# Redesigning a nanobody against a Thermomicrobiales toxin

Target, a toxin (possibly one domain of it) from an uncultured Thermomicrobiales bacterium: MPVRNRRLILLPEAGRDVQAALHFTRERWGARQRSKYRSLLYDAMRGLIAYPELGPARDDLFPGCRSLPTGQHTVYYRITDAEIVVVRVLHRHQDAGELIRP

Starting nanobody, numbered sequentially rather than by an antibody scheme: EVQLVESGGGLVQPGGSLRLSCTASGMKFRRIFMGWYRQAPGNQRELAATIFSSGFTNYADSVKGRFTISRDKNTVYLQMNSLKPEDTAVYYCHLVLLGSGDTVTDYWGQGTQVTVSS

A model of the two together, with the target as the first chain:
Amino acid sequence: MPVRNRRLILLPEAGRDVQAALHFTRERWGARQRSKYRSLLYDAMRGLIAYPELGPARDDLFPGCRSLPTGQHTVYYRITDAEIVVVRVLHRHQDAGELIRP
Amino acid sequence: EVQLVESGGGLVQPGGSLRLSCTASGMKFRRIFMGWYRQAPGNQRELAATIFSSGFTNYADSVKGRFTISRDKNTVYLQMNSLKPEDTAVYYCHLVLLGSGDTVTDYWGQGTQVTVSS
């Protein structure tokens, strides 16, 4: 049976990715939309605890990589026994192959 | 005590439609994730559709465009259109509670049979 005690961990770069996305949203659409988008992003990332394999495999980026499209961004993550590790949160127009390094 | 009650299964001809529902009871609405799995005879249970509390939905490729998941408070629905014999399976409601402090608890319904045959 799969492990059901995983924690959600954002690597520092993923944390900065989220902060940048929220800052952009606030500048363009205001504080209310920033709050809504933050909730959408975190709801999606927490949903990976419930459904770890929801995102399609992206082993082309690094071994074990999975991606979950969420709003205008894609959450790139990997699964360990104890964690869902978010490595990057990139805008859908960004090139994941250039921005994600092993 | 959390309980999940599914309904809406049955026998239908190819091309037909069914609507499944699943009502959760025995808990408060907090940080829950709901979805539908299905299991055909001789196969592993597979995820068909999920809905997150934000309203974000995901579908298996095999049902995308034909199935629609929706949620009203503690009831989740699966509208199944253009049904095919390959959709024949037991459909299980699935609920995940994320508690504070990282507690994860799964709940499964008893399953409801969907049979698509001529």

All structures and binding outcomes here were computed, and none was measured in an experiment.

## CDR1 and CDR2 at the target helix

The first candidate combined p.Phe52Leu and p.Ser53Glu in CDR2 and was predicted to bind more weakly than the starting design, the initial incumbent. The binder's Phe52 had rested against target Asp43, Ala44, Gly47, Tyr51 and Leu54, while Ser53 had hydrogen-bonded to Asp43. The candidate could not be placed reliably. A smaller side chain at 52 and a negative charge near an aspartate were both plausible liabilities.

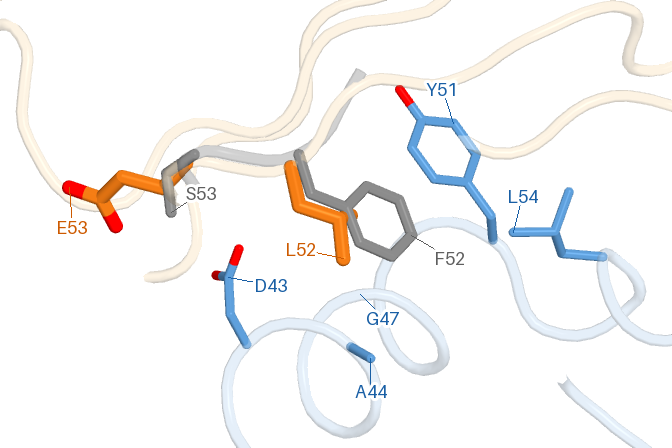
Replacements p.Phe52Leu and p.Ser53Glu near target Asp43, Gly47 and Tyr51, with old side chains gray, new ones orange and target residues blue. Each close-up shows one of several predicted models, with close polar atoms joined by dashes; the text counts only contacts that most of the models share.

With p.Arg31Gln in CDR1 and p.Ser53Lys, the nanobody underperformed badly in silico. On paper, glutamine relieved the like-charge pairing of binder Arg31 with target Arg46, and lysine offered target Asp43 an opposite charge in place of serine's hydrogen bond. No dependable binding mode emerged, however, so contacts could not explain the loss.

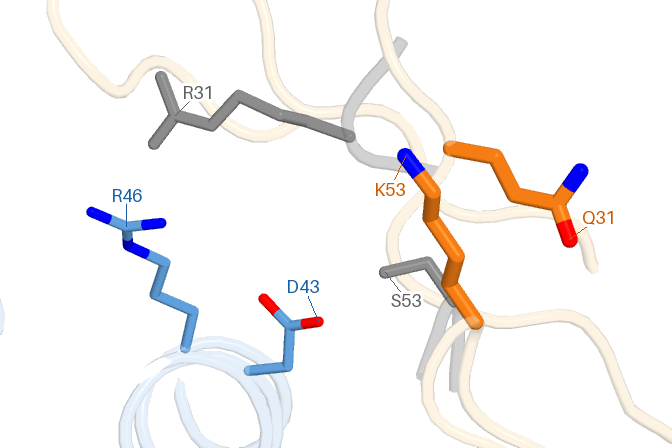
Replacements p.Arg31Gln and p.Ser53Lys with target Asp43 and Arg46.

## Around the edges of the site

Next came p.Asn58Tyr in CDR2 with p.Asp102Glu and p.Asp106Glu in CDR3, a set predicted to boost binding. Tyr58 kept asparagine's contact with target Leu54, position 102 moved from target Arg7 to Asn5, and position 106 gave up its salt bridge to target Arg4 without finding a stable partner. Binder Phe33 and Phe52 also lost touch with target Arg46 and Leu54, respectively. An aromatic ring may have suited Leu54 better than an amide, but the contacts did not clearly explain the gain. All three replacements entered the incumbent.

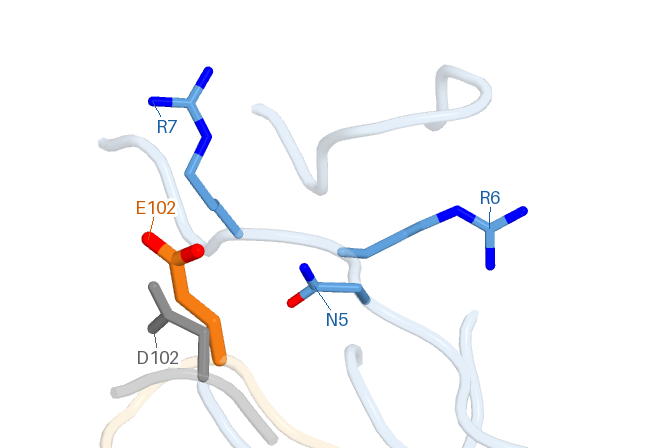
Replacement p.Asp102Glu beside target Asn5, Arg6 and Arg7.

A candidate carrying p.Phe33Asp and p.Gly35Ile in CDR1 plus p.Phe52Met was far inferior by the score. Binder Phe33 had covered target Gly47 and Ala50, Gly35 had grazed Tyr51, and Phe52 had spanned the helix from Asp43 to Tyr51. The new complex was too uncertain to interpret. Small helix residues leave a shallow surface that suits flat rings, so losing two rings, adding a charge and crowding position 35 could each have hurt.

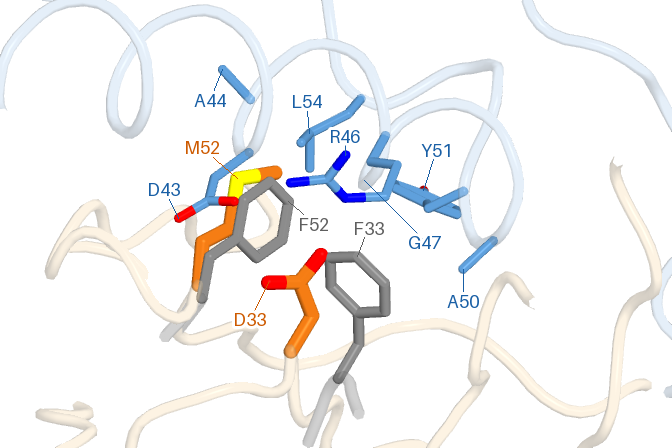
Replacements p.Phe33Asp and p.Phe52Met with target Asp43, Gly47, Ala50 and Tyr51.

The pair p.Arg31Tyr and p.Tyr58Lys was predicted to diminish binding sharply. Binder Arg31 had lain against target Arg46 despite their shared charge, and Tyr58 against target Leu54. With no trustworthy placement, the cause stayed open, although lysine seemed a poor partner for leucine. Both candidates that removed Arg31 had now fared badly, each with another replacement present.

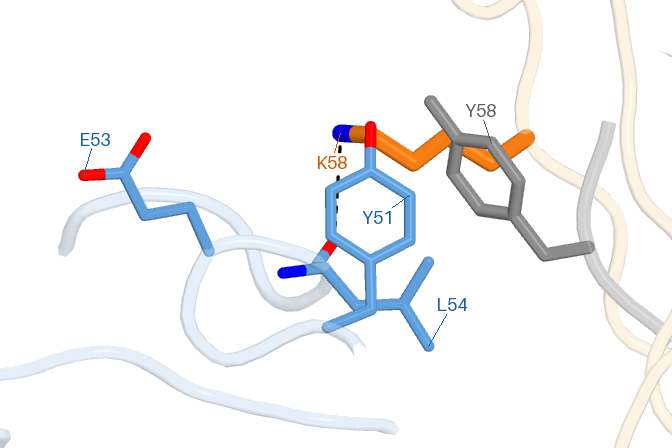
Replacement p.Tyr58Lys near target Tyr51, Glu53 and Leu54.

On its own, p.Glu102Leu left predicted binding essentially unchanged. Glutamate had leaned on target Asn5, whereas leucine hydrogen-bonded to it through the backbone and reached Arg7. Binder Glu106 also gained a main-chain hydrogen bond with target Met1. Position 102 apparently did not need its charge, but the incumbent kept Glu102.

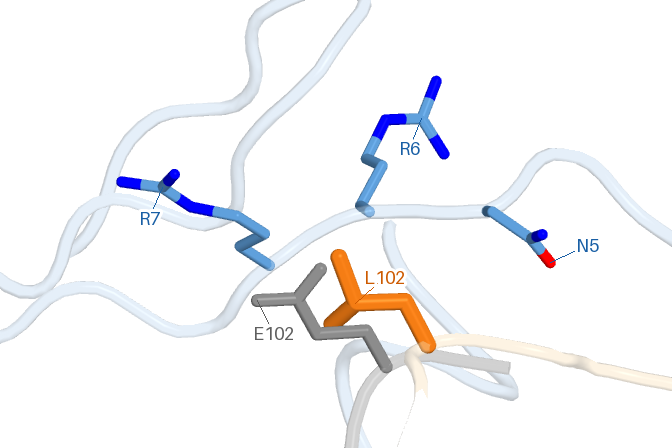
Replacement p.Glu102Leu beside target Asn5, Arg6 and Arg7.

## CDR2 and the surface between Leu40 and Leu68

The single replacement p.Phe56Leu was predicted to bind much more tightly. Phenylalanine had touched target Leu54 and Leu68, while leucine settled against Leu40 and Ala44 on the helix. Its neighbors benefited too: binder Phe52 regained target Leu54, and Tyr58 reached Leu68 and hydrogen-bonded to the backbone of Pro69. The smaller, branched side chain probably fitted the helix while freeing room for both rings. This candidate became the incumbent.

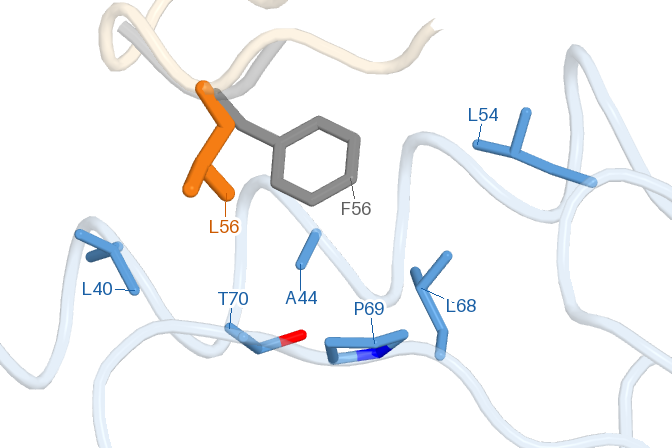
Replacement p.Phe56Leu among target Leu40, Ala44, Leu54, Leu68 and Pro69.

Together, p.Phe52Met, p.Ser54Ala and p.Glu106Lys underperformed in silico. Methionine retained only target Gly47 from phenylalanine's broad footprint. Alanine kept the backbone hydrogen bond to target Asp43 but lacked the hydroxyl for serine's side-chain bond. Lys106 met target Val3, where glutamate had only skimmed the N-terminus, and binder Leu56 traded target Ala44 for Thr70. The CDR2 losses were the likelier cause, though neither was isolated.

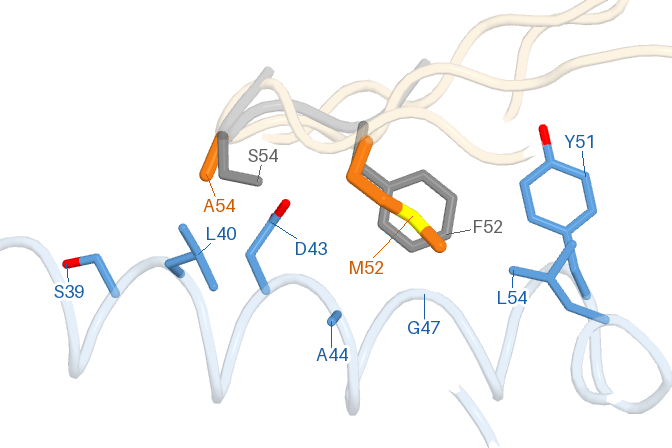
Replacements p.Phe52Met and p.Ser54Ala with target Asp43, Ala44, Gly47 and Tyr51.

## CDR3 at Arg46 and Ile49

Introducing p.Leu98Asn and p.Gly101Asn gave a candidate inferior by the score. Binder Leu98 had nestled against target Arg46 and Ile49, but asparagine only brushed Arg46. Position 101 lost its faint contact with target Asn5. Isoleucine and the aliphatic stem of arginine offer a greasy surface, so the polar residue at 98 was the stronger suspect.

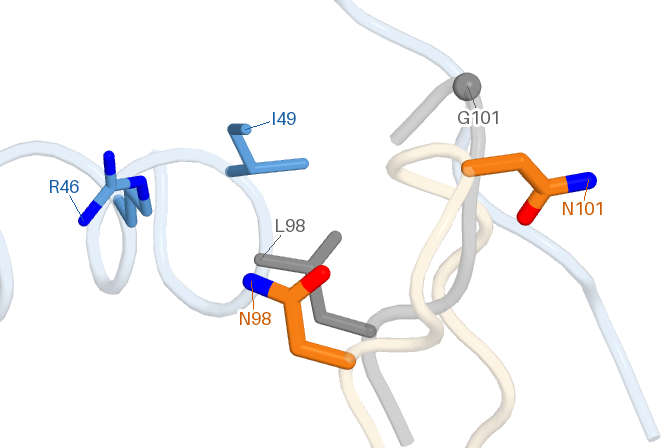
Replacements p.Leu98Asn and p.Gly101Asn with target Arg46 and Ile49.

## The surroundings of Tyr51 and Asp43

In CDR2, p.Thr50Val scored about level with the incumbent. Threonine had both touched and hydrogen-bonded to target Tyr51. Valine, similar in shape but without a hydroxyl, kept the touch and added target Leu54. Extra nonpolar contact may have offset the missing bond, and Thr50 stayed.

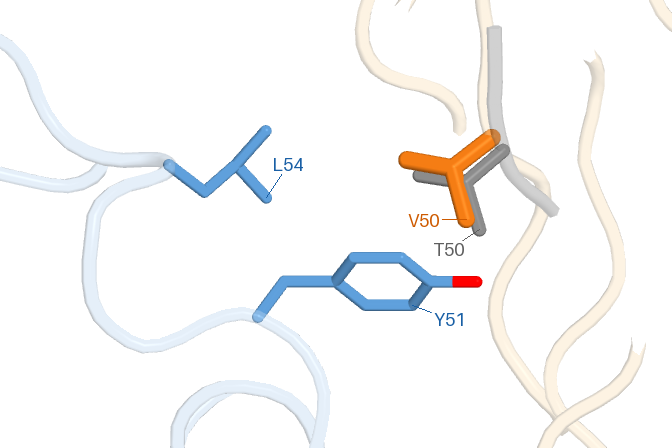
Replacement p.Thr50Val beside target Tyr51 and Leu54.

Adding a hydroxyl through p.Phe52Tyr was predicted to weaken binding greatly. Tyrosine hydrogen-bonded to target Asp43 but let go of Ala44, Gly47, Tyr51 and Leu54, and binder Ser53 and Ser54 lost their backbone bonds to Asp43. Binder Arg31 left target Arg46 for a salt bridge with Asp43, while Val96 and Leu98 picked up target Tyr51 and Asp43, respectively. These gains apparently could not repay the disturbed fit of CDR2.

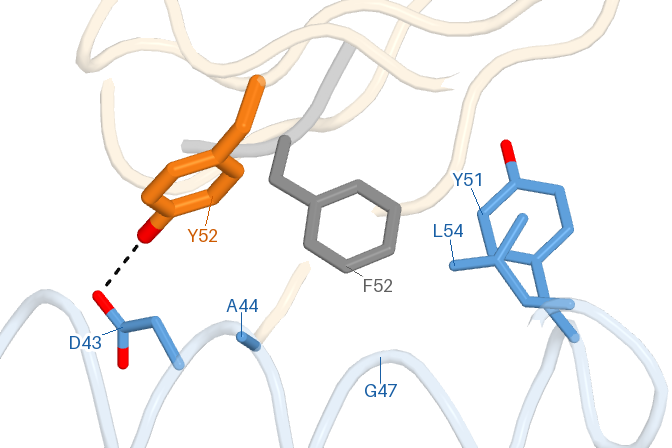
Replacement p.Phe52Tyr with target Asp43, Ala44, Gly47, Tyr51 and Leu54.

The combination of p.Met34Trp in CDR1 and p.Ser53His outperformed the incumbent in silico. Position 34 remained marginal to target Tyr51, and histidine only grazed target Asp43, giving up serine's backbone bond. The gains lay elsewhere: binder Phe33 recovered target Arg46, and the Gly35 backbone hydrogen-bonded to Tyr51. Binder Thr50 lost its bond to Tyr51 but reached target Leu54. This suggested an indirect effect on how the loops sat, attributable to neither replacement alone. Both were carried forward.

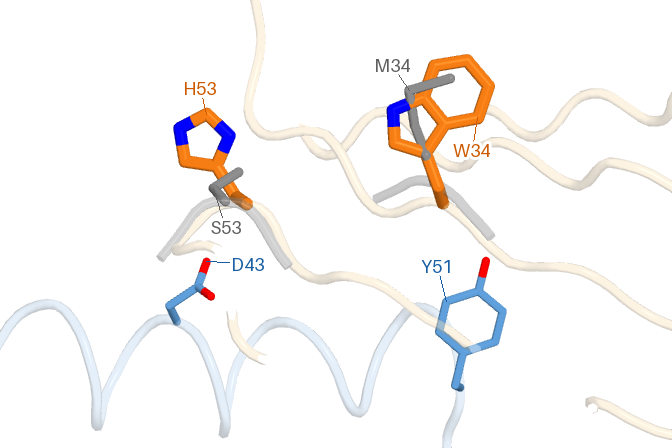
Replacements p.Met34Trp and p.Ser53His with target Asp43 and Tyr51.

On this new incumbent, p.Thr50Val was predicted to diminish binding. Threonine and valine both touched target Tyr51 and Leu54, so valine now added nothing. Meanwhile, binder Phe33 lost target Arg46, and Glu106 lost its contact with target Pro2 and its bond to the Val3 backbone. The local contacts did not explain the drop, but a replacement that was neutral in one background had proved costly in another.

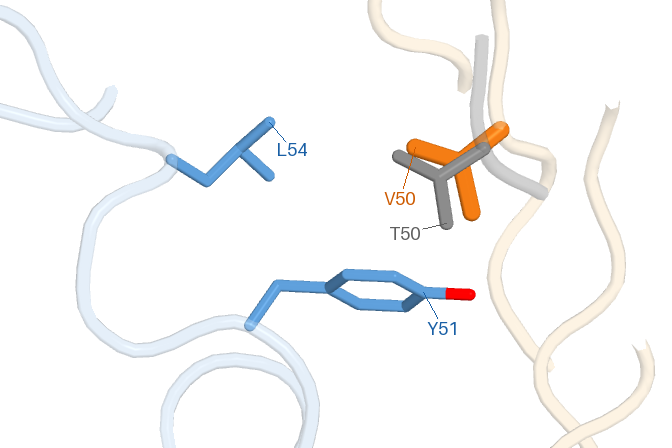
Replacement p.Thr50Val with target Tyr51 and Leu54.

## CDR2 side chains and the N-terminal contact

A candidate with p.Phe52Tyr, p.Tyr58Phe and p.Glu106Asp was predicted to bind far more weakly. Tyr52 lost target Leu54, and binder Ser54 lost its backbone bond to Asp43. Phe58 still touched target Leu54 and Leu68 but had no hydroxyl for the Pro69 backbone. The shorter Asp106 kept contact with target Val3 while losing Pro2 and the hydrogen bond. Since Tyr52 had already been damaging alone, the cost of the other two remained unclear.

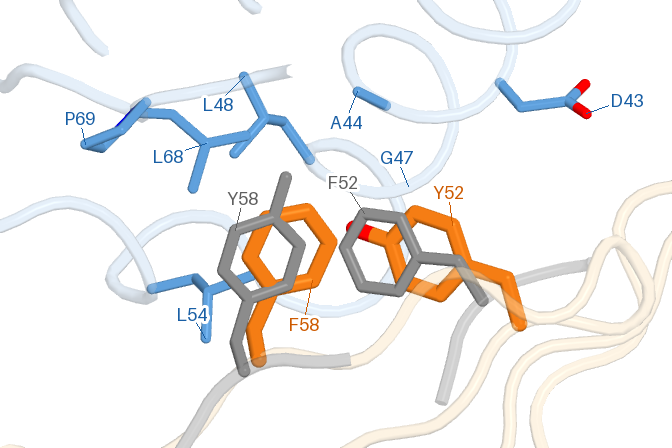
Replacements p.Phe52Tyr and p.Tyr58Phe near target Asp43, Leu54, Leu68 and Pro69.

Pairing p.Trp34Val with p.Leu56Tyr proved greatly inferior by the score. Valine, like tryptophan, hardly met target Tyr51. Tyr56 kept target Leu40 but lost Ala44, although binder His53 gained a backbone bond to target Asp43. The ring may have been too bulky for leucine's niche, and the smaller residue at 34 may also have contributed.

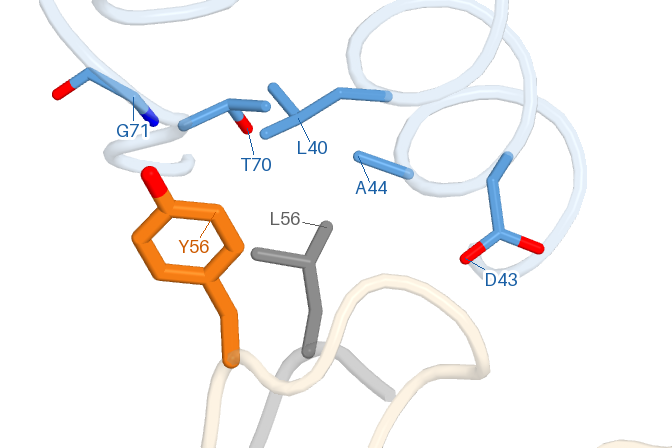
Replacement p.Leu56Tyr near target Leu40, Ala44 and Thr70.

The reversion p.Leu56Phe, made alone, underperformed by a wide margin in silico. Phenylalanine held target Leu40 but exchanged Ala44 for Thr70, and binder His53 again gained a backbone bond to Asp43. Leucine had now beaten phenylalanine in two backgrounds, which suggested that fitting against Ala44 mattered more than sheer hydrophobic size.

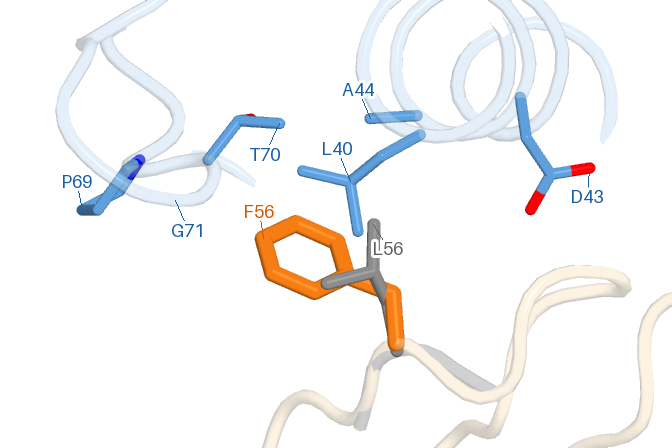
Replacement p.Leu56Phe near target Leu40, Ala44, Pro69 and Thr70.

Applied alone to this incumbent, p.Phe52Tyr was predicted to diminish binding severely. The ring stayed on target Asp43, Ala44 and Gly47 but lost Leu54. Binder Tyr58 gained a hydrogen bond to target Thr70, while Ser54 lost its backbone bond to Asp43. That bond had vanished in every Tyr52 candidate, suggesting that the extra hydroxyl displaced the loop.

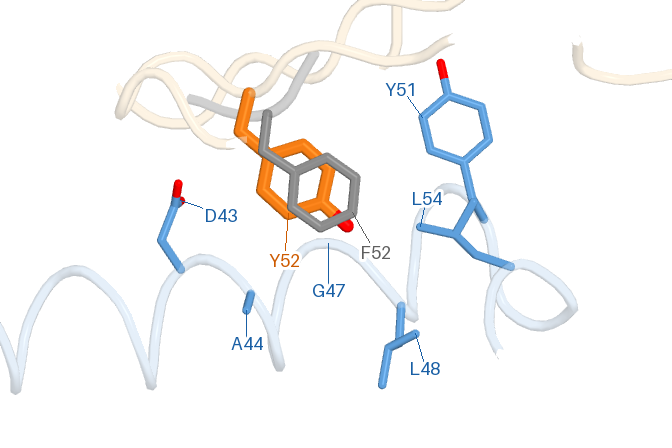
Replacement p.Phe52Tyr among target Asp43, Ala44, Gly47 and Leu54.

With p.Phe52Trp, the nanobody was predicted to bind more weakly, though the penalty was smaller than with tyrosine. Tryptophan kept target Ala44, Gly47 and Leu54, added Tyr51 and Leu68, and lost Asp43. The binder's Trp34 backbone bonded to target Tyr51, while Thr50 lost Leu54. The larger ring reached further but presumably fitted less well.

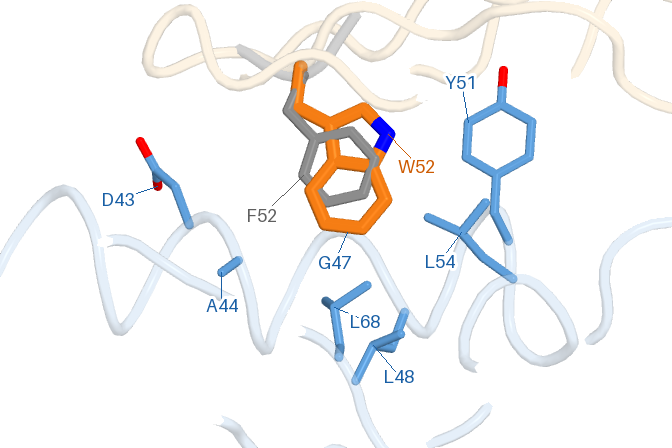
Replacement p.Phe52Trp with target Asp43, Gly47, Tyr51, Leu54 and Leu68.

The set p.Trp34Met, p.Tyr58His and p.Glu106Asp was far inferior by the score. Position 34 still only skimmed target Tyr51, but binder Gly35 lost its backbone bond there and Phe33 lost target Arg46, undoing gains that had arrived with Trp34 and His53. His58 kept target Leu54 and Leu68 without bonding to Pro69, and Asp106 no longer held target Pro2 or Val3. Any of these losses could have contributed.

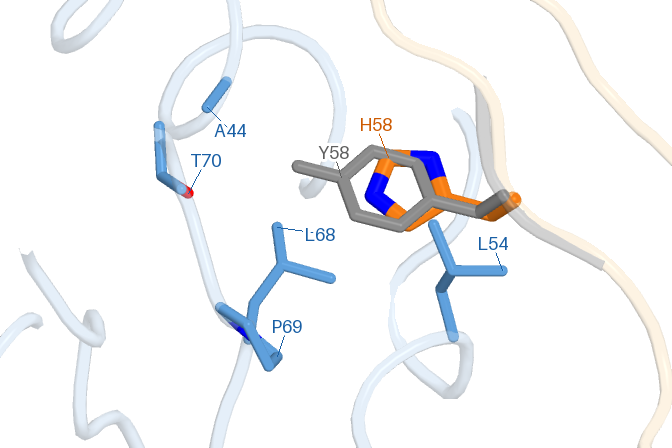
Replacement p.Tyr58His near target Leu54, Leu68 and Pro69.

## What the predictions favored

The best design was the incumbent carrying p.Met34Trp, p.Ser53His, p.Phe56Leu, p.Asn58Tyr, p.Asp102Glu and p.Asp106Glu. It had a confidently modelled interface and was predicted to bind much more tightly than the start.

Final nanobody: EVQLVESGGGLVQPGGSLRLSCTASGMKFRRIFWGWYRQAPGNQRELAATIFHSGLTYYADSVKGRFTISRDKNTVYLQMNSLKPEDTAVYYCHLVLLGSGETVTEYWGQGTQVTVSS

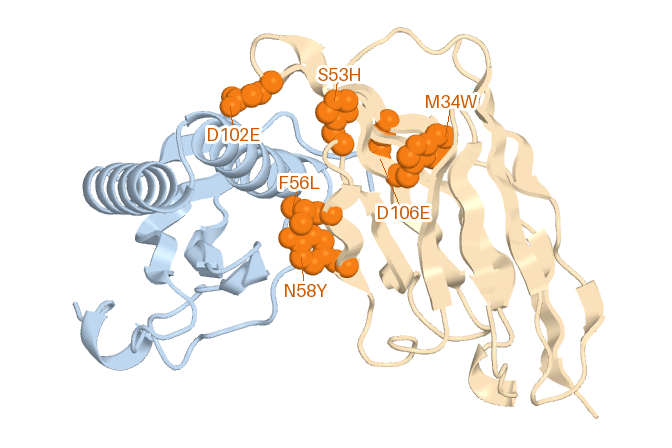
The whole final complex, with the target pale blue, the binder pale orange and side chains that differ from the start as orange spheres.

The predictions favored closely fitted nonpolar side chains along the target helix. The best evidence was for binder Phe52 over target Asp43, Ala44, Gly47 and Leu54, and for binder Leu56 against target Leu40 and Ala44. Binder Phe33 across target Gly47 and Ala50, and Leu98 against Arg46 and Ile49, extended this surface, though each was changed only in combination. Target Tyr51 was enclosed by binder Tyr37, Leu47, Thr50 and His94, with hydrogen bonds from His94 and the Gly35 backbone.

At the edges, the favored design used polar groups of the right reach: binder Ser54 for target Asp43, Tyr58 for the Pro69 backbone and Glu106 for the Val3 backbone. Their individual worth was not isolated, nor was that of Trp34 and His53, which helped as a pair. Position 102 tolerated either glutamate or leucine.

The clearest things to avoid were tyrosine or tryptophan at binder position 52 and an aromatic ring at 56. Combinations that put aliphatic residues at 52, charges at 33, 53 or 58, or asparagine at 98 also fared worse, as did those that removed Arg31. Overall, the predictions favored preserving the fit of CDR2 over adding a hydrogen bond or salt bridge at its expense.